# Nanobody side chains at a hydrophobic site of a DUF3108 protein

The site on this bacterial DUF3108 domain-containing protein mixes two kinds of chemistry. Its strands and helices present many methionine, phenylalanine and aliphatic side chains, with charged residues and loop backbone nearby. A binder must cover the nonpolar surface without leaving buried polar groups unpaired. All structures and binding outcomes here are computed predictions, not measurements.

Target sequence: MLALLAVVSVLVSYERMEFDMKYGPIPAGSAVMEVRREGDGEYLATSEAVSNKFFSLFFPVDDRMESLMDVEGFPKRFEKVTREGRHRSHHKAVFLREEGKIISDGDTISVHGPVQDPLSIFYYFRLRPLKVDTTFSLYTFTDGKLYPLKVKVVGKERVRVKAGTFDCFVLVPSRTAGGLLKRGRMKVWLSDDERRLLVKMRSELAIGHISAELVRYEREE

Starting nanobody (VHH): QVQLVESGGGLVQAGGSLRLSCAASGFTSSIVIMGWYRQAPGKQRELVAAISSRGAIIYADFVEGRFTISRGNAKNTVYLQMNSLSVEDTAVYYCATITREFWLFFPSYWGQGTQVTVSS

The two are predicted to dock like this:
Amino acid sequence: MLALLAVVSVLVSYERMEFDMKYGPIPAGSAVMEVRREGDGEYLATSEAVSNKFFSLFFPVDDRMESLMDVEGFPKRFEKVTREGRHRSHHKAVFLREEGKIISDGDTISVHGPVQDPLSIFYYFRLRPLKVDTTFSLYTFTDGKLYPLKVKVVGKERVRVKAGTFDCFVLVPSRTAGGLLKRGRMKVWLSDDERRLLVKMRSELAIGHISAELVRYEREE
Amino acid sequence: QVQLVESGGGLVQAGGSLRLSCAASGFTSSIVIMGWYRQAPGKQRELVAAISSRGAIIYADFVEGRFTISRGNAKNTVYLQMNSLSVEDTAVYYCATITREFWLFFPSYWGQGTQVTVSS
């Protein structure tokens, strides 16, 4: 193991992060991420995100996700239930990493390389050494589809949120799909300490931006 | 594969009307907002109007009731009816979409723009 990996945090028996969701400065909803040890070498991460009444007129968000992961943050199973006004979806996946296969809703998908689900990816980056100007290449699997993803560590910033002030690495995900159309940008702020907390996320939209900011953090053991 | 096809721009006399349209295709994620922005020379791009998948509508203050955004019968089509145009409405008008992928990832896509020119 490299010396940089020796300073990476370990998954605790229980952790909870609470977030305020905002549209610009305006409250838009809330989100929660939890992870709990489930037994021998397994951790269950869950998240919920819900828009408030006013915001749901434009961005109806009512999501629940679960990811069963190993100690290195690789998913074994994933489930997402989404309610967005009249839209409802339910997606499941089983990740057979040693076989390079994903089983989702009756389909078998072959994959060459490491795969993350939409929730496990945050824990994956907590367990890895981060260095400015490095890029990670991986796949994400969401809604029955496999997407190549690049994540660049573009810098460091000090960020003030309700949970405190944190020195953070700034991560910028992008997809490899190109074209003439511009795409929204997303930034992720992970604390530059052994906890590697998700401090803030921000998505630039055609109309303003949506962010989630850490309000409260607790852990046990 | 994602496309936003805009049409309806052109030259019009002050007080006249134009109808812009935008058709979105190739999207695999749900489109939660479609809208129109404009950018006049030397100015920043600004919102004109937007409509959500639930039918909620926003207009910029400068619209002052002159423009109407609506959805078409065709899936993922939006229109902007612009009435009582003035020279101050001269700009490139862009169609934009906001999709929902997961959590707070709401990527936006932009069209190439269509020129609207209002002569006095």

Numbering is sequential along each chain and follows no antibody scheme. Each design makes swaps in the reference, the best binder so far, and is compared with it.

## P107M

Binder P107, in CDR3, only grazes target G184. If P107M is engineered into this binder, the target is predicted to find it a tighter partner.

M107 lies against target G184 and M186, suggesting that the longer, flexible side chain covers surface that proline cannot reach. Elsewhere, binder T28 gains a hydrogen bond to target Y147, while binder L104 loses one to target S203. This design becomes the reference.

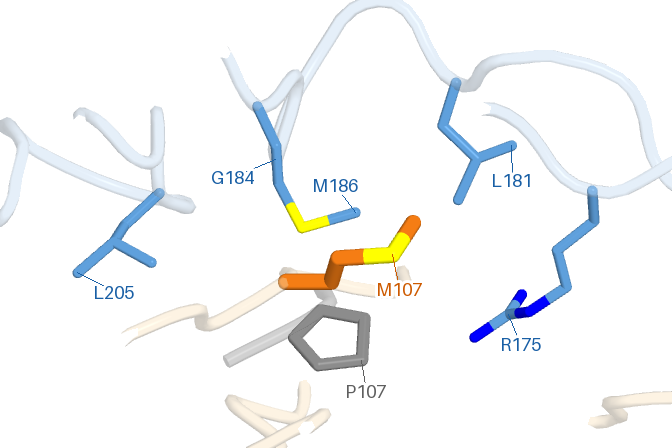
P107M near target G184 and M186, with the old side chain gray, the new one orange and target residues blue. Throughout, dashed lines are the polar contacts of just the one model drawn; the text goes by what most predictions agree on, which may be fewer bonds.

## F102M and F105Q

In CDR3, F102 contacts target P118 and F122, while F105 contacts target F122, M186, V188 and M201. In the F102M/F105Q variant, the binder's modelled hold on the target is stronger.

M102 meets target I121, F122, L149 and P173, and Q105 retains only target M186. Less bulk at 105 may let the loop settle differently, although neither swap is isolated. Both carry forward.

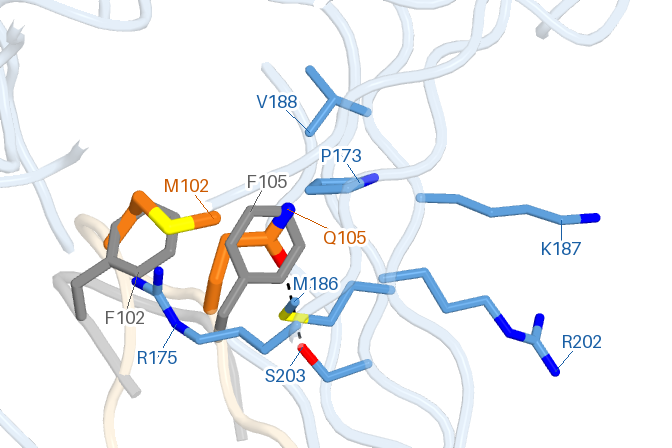
F102M and F105Q with target P173, R175, M186 and V188.

## R54N, M102F and Q105T

CDR2 residue R54 touches target P60 and forms a salt bridge with target E84, while binder M102 and Q105 make the contacts just described. With R54N, M102F and Q105T together, predicted binding improves.

N54 gives up the salt bridge. The restored F102 keeps the methionine's partners and adds target P118, T140 and M186, and T105 touches target M186 and M201. A compact residue at 105 plausibly leaves room for the ring at 102, but the three contributions cannot be separated. This design becomes the reference.

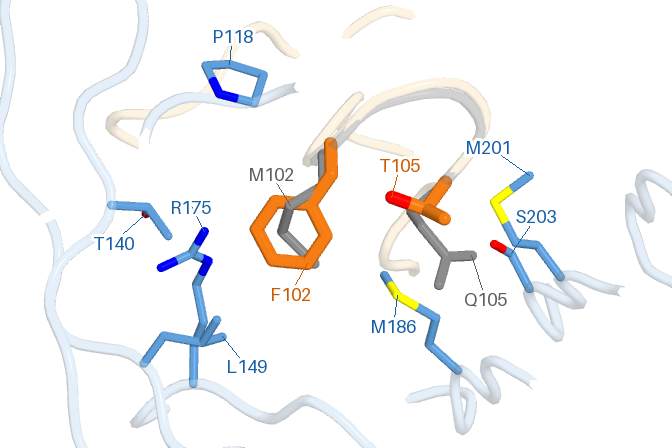
M102F and Q105T with target P118, T140, L149, M186 and M201.

## T28M, S29T and M107V

In CDR1, T28 makes a backbone hydrogen bond to target Y147, which S29 brushes. Binder M107 lies along target P173, S174, R175 and M186. If T28M, S29T and M107V are introduced, the target is expected to find the binder a looser partner.

M28 has no stable contact, T29 hydrogen-bonds to target D143, and V107 reaches only target L181. Losses at 28 and 107 probably outweigh the new bond. The reference stands.

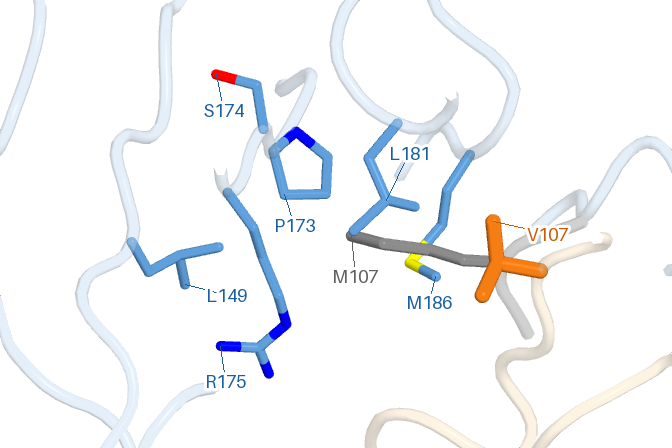
M107V with target P173, S174, R175, L181 and M186.

## F106L and Y109W

CDR3 residue F106 sits among target F59, V61, S203 and I210, and binder Y109 rests on target A177, L181 and R183. In the F106L/Y109W variant, the computed hold is far weaker.

No reliable bound arrangement emerges. Leucine may underfill the space at 106, or tryptophan may crowd 109, but there are no contacts to decide between these readings. Neither swap is kept.

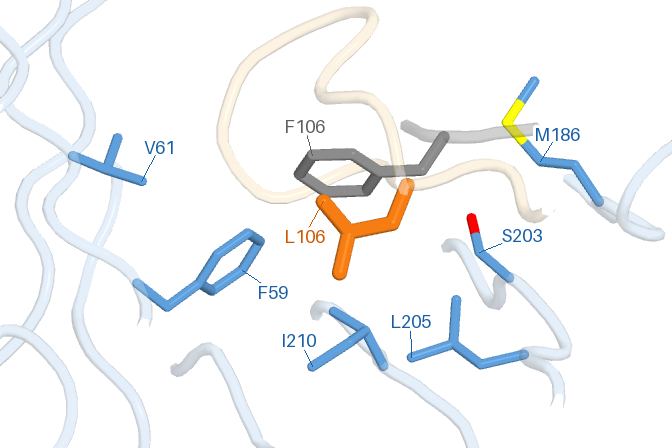
F106L with target F59, V61, S203 and I210.

## T28E, I98T and M107L

Binder T28 contacts target Y147, CDR3 residue I98 touches target F59 and L205, and binder M107 spans target P173 to R175 and M186. The consequence of T28E, I98T and M107L is much worse predicted binding.

E28 forms a salt bridge with target K145, but T98 loses target F59 and L107 touches only target G184. The new charge pair apparently fails to offset the lost nonpolar contact. The reference is unchanged.

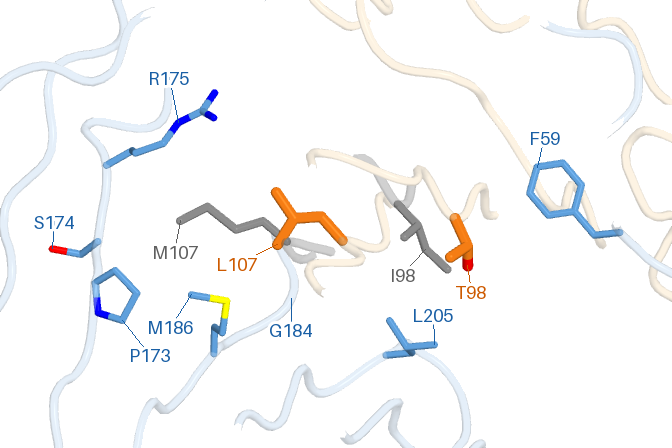
I98T and M107L with target F59, P173, G184, M186 and L205.

## S30Y and A56L

S30 in CDR1 hydrogen-bonds to target D143, and A56 in CDR2 skims target L57. If S30Y and A56L are built in, the target is predicted to find the binder a far looser partner.

Y30 hydrogen-bonds to target E84 and touches H87, while L56 meets target F58. Binder R100 gains a salt bridge to target E84 but loses target P60 and V61. These mixed changes do not readily explain so large a decline. Both swaps are dropped.

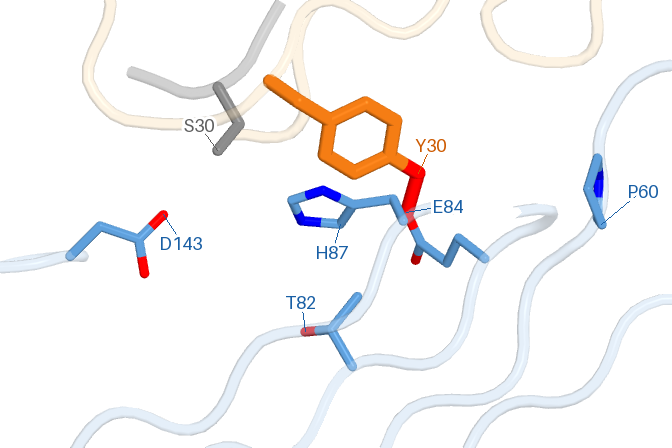
S30Y with target E84, H87 and D143.

## E101D

CDR3 residue E101 forms a salt bridge with target R175 and leans on target M186. In the E101D variant, the modelled hold is much weaker.

The binder can no longer be placed with confidence. Aspartate keeps the charge but is one methylene shorter, so reach probably matters here. The reference retains E101.

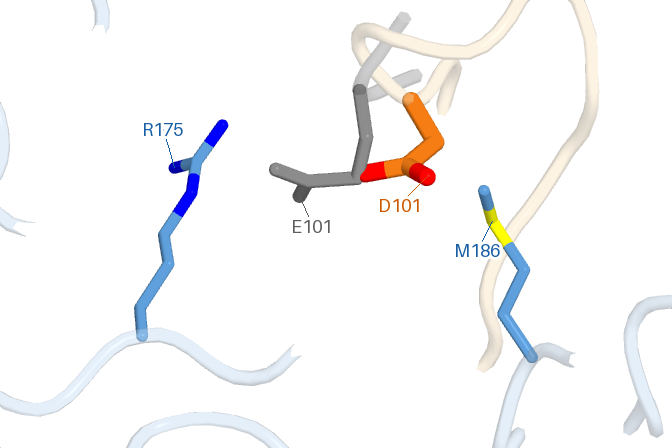
E101D with target R175 and M186.

## A56T and W103G

Binder A56 has only a glancing contact with target L57. CDR3 residue W103 occupies a pocket that includes target F19, M33, M65, L119, F122 and M201, and hydrogen-bonds to target S47. With A56T and W103G, predicted binding worsens sharply.

The complex has no dependable geometry. Emptying the pocket is the likelier cause, though A56T may contribute. Neither swap carries forward.

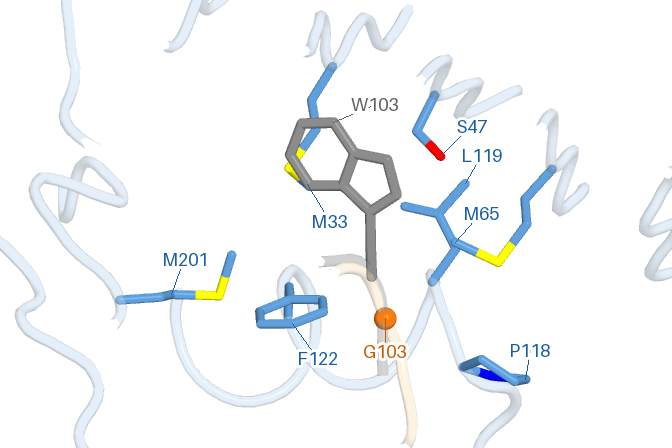
W103G with target M33, S47, M65, L119, F122 and M201.

## L104V

L104 in CDR3 contacts target M21, A31, M201 and A212. If L104V is engineered in, the target is expected to find the binder a much looser partner.

V104 keeps only target M21, and the binder also loses contacts from V2 and L4 to target L181 and from S30 to target D143. Valine is nonpolar too, but appears too short to fill this space. The reference keeps L104.

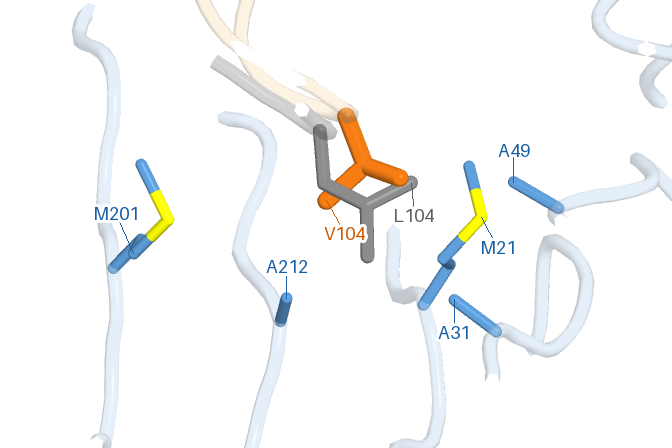
L104V with target M21, A31, M201 and A212.

## N54F, W103L and F106I

Binder N54 lightly touches target S56, L57 and P60. Binder W103 fills its pocket, and F106 adjoins target F59, V61 and I210. In the N54F/W103L/F106I variant, the predicted hold is far weaker.

No trustworthy placement results. Smaller aliphatic side chains may be poor substitutes for the two broad rings, although an effect of N54F cannot be excluded. All three swaps are discarded.

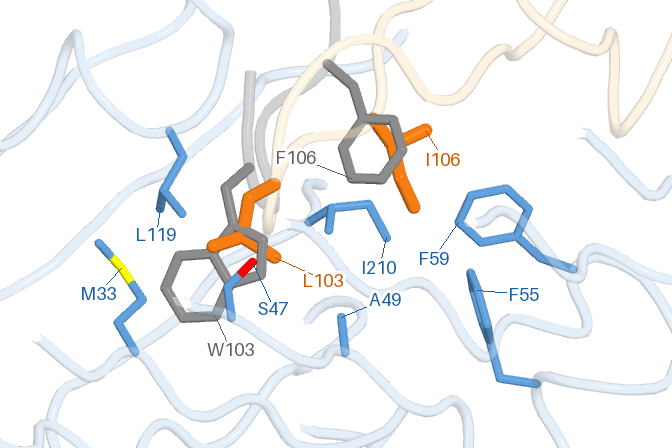
W103L and F106I with target M33, S47, F59, L119 and I210.

## T105E

Binder T105 rests against target M186 and M201. The consequence of T105E is a large loss of computed binding.

The bound position becomes uncertain. A carboxylate between two methionines would probably shed water without gaining a countercharge, which is costly. T105 stays in the reference.

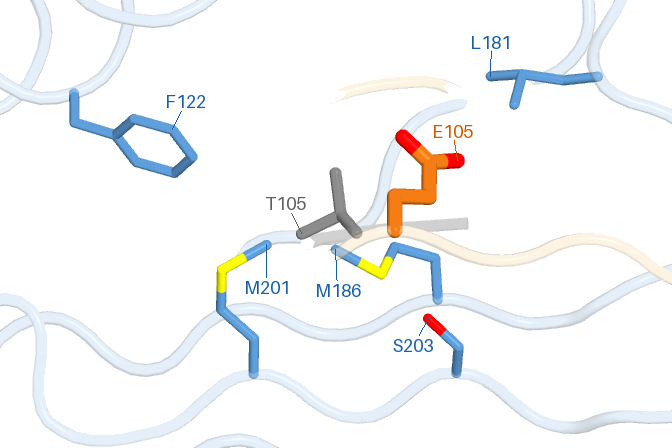
T105E with target F122, M186 and M201.

## I33L, N54R and T105F

CDR1 residue I33 contacts target F58 and F59, binder N54 grazes target S56, L57 and P60, and binder T105 touches the two target methionines. If I33L, N54R and T105F are introduced, the target is predicted to find the binder a looser partner.

R54 hydrogen-bonds to the backbone of target S56 and F105 adds target V188, but L33 loses target F59 and scarcely reaches F58. Poorer fit at 33 or renewed bulk at 105 could be responsible. The reference stands.

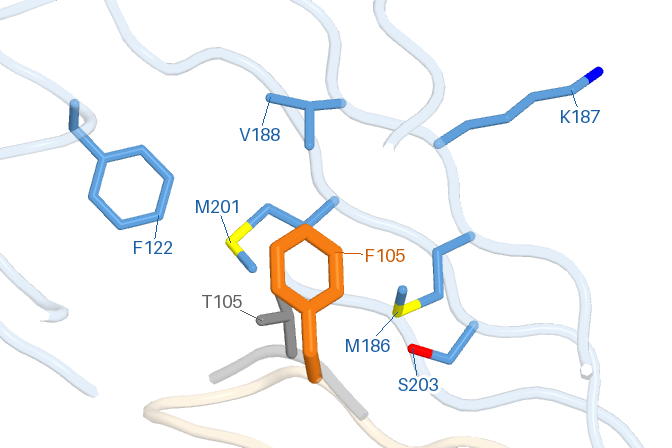
T105F with target M186, V188 and M201.

## S108F

CDR3 residue S108 touches target L205 and hydrogen-bonds to the backbones of target G184 and A206. With S108F, modelled binding worsens.

F108 keeps the main-chain bond to target G184 and lies against L205 and A206, but the hydrogen bond to A206 disappears. The added nonpolar contact seems not to repay the loss of the hydroxyl. The swap is not kept.

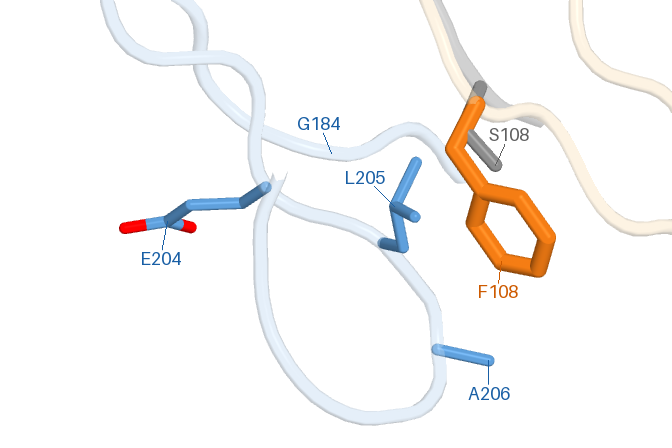
S108F with target G184, L205 and A206.

## The R54N, F105T and P107M design

The best design overall is the reference produced by R54N, M102F and Q105T. It differs from the start by R54N, F105T and P107M, is predicted to bind far better, and has a confidently modelled interface.

Final sequence: QVQLVESGGGLVQAGGSLRLSCAASGFTSSIVIMGWYRQAPGKQRELVAAISSNGAIIYADFVEGRFTISRGNAKNTVYLQMNSLSVEDTAVYYCATITREFWLTFMSYWGQGTQVTVSS

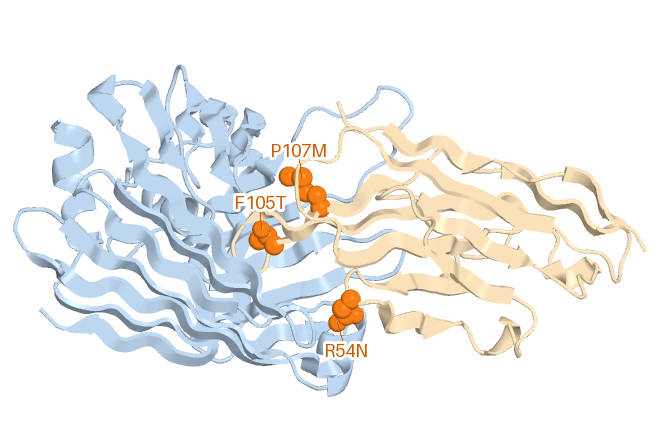
The final complex, with the target pale blue, the binder pale orange and the side chains changed by R54N, F105T and P107M as orange spheres.

## What this target wants from a binder

The predictions favor an interface carried by CDR3, with aromatic F102, W103 and F106 and the full reach of L104 against the target's nonpolar surface. Flexible methionine is preferred to proline at binder position 107. Single swaps support L104 and M107, whereas the case for the rings rests on contacts and combined swaps, as does that for binder I33 and I98 against target F59.

Among the binder's polar positions, the predictions favor glutamate at 101 to reach target R175, compact and uncharged threonine at 105, and serine at 108 to bond with the target backbone. They disfavor shortening E101 or L104, stripping the rings from 103 and 106, placing negative charge at 105 and putting a bulky ring at 108. New CDR1 or CDR2 contacts do not ensure better predicted binding when existing contacts are lost in exchange.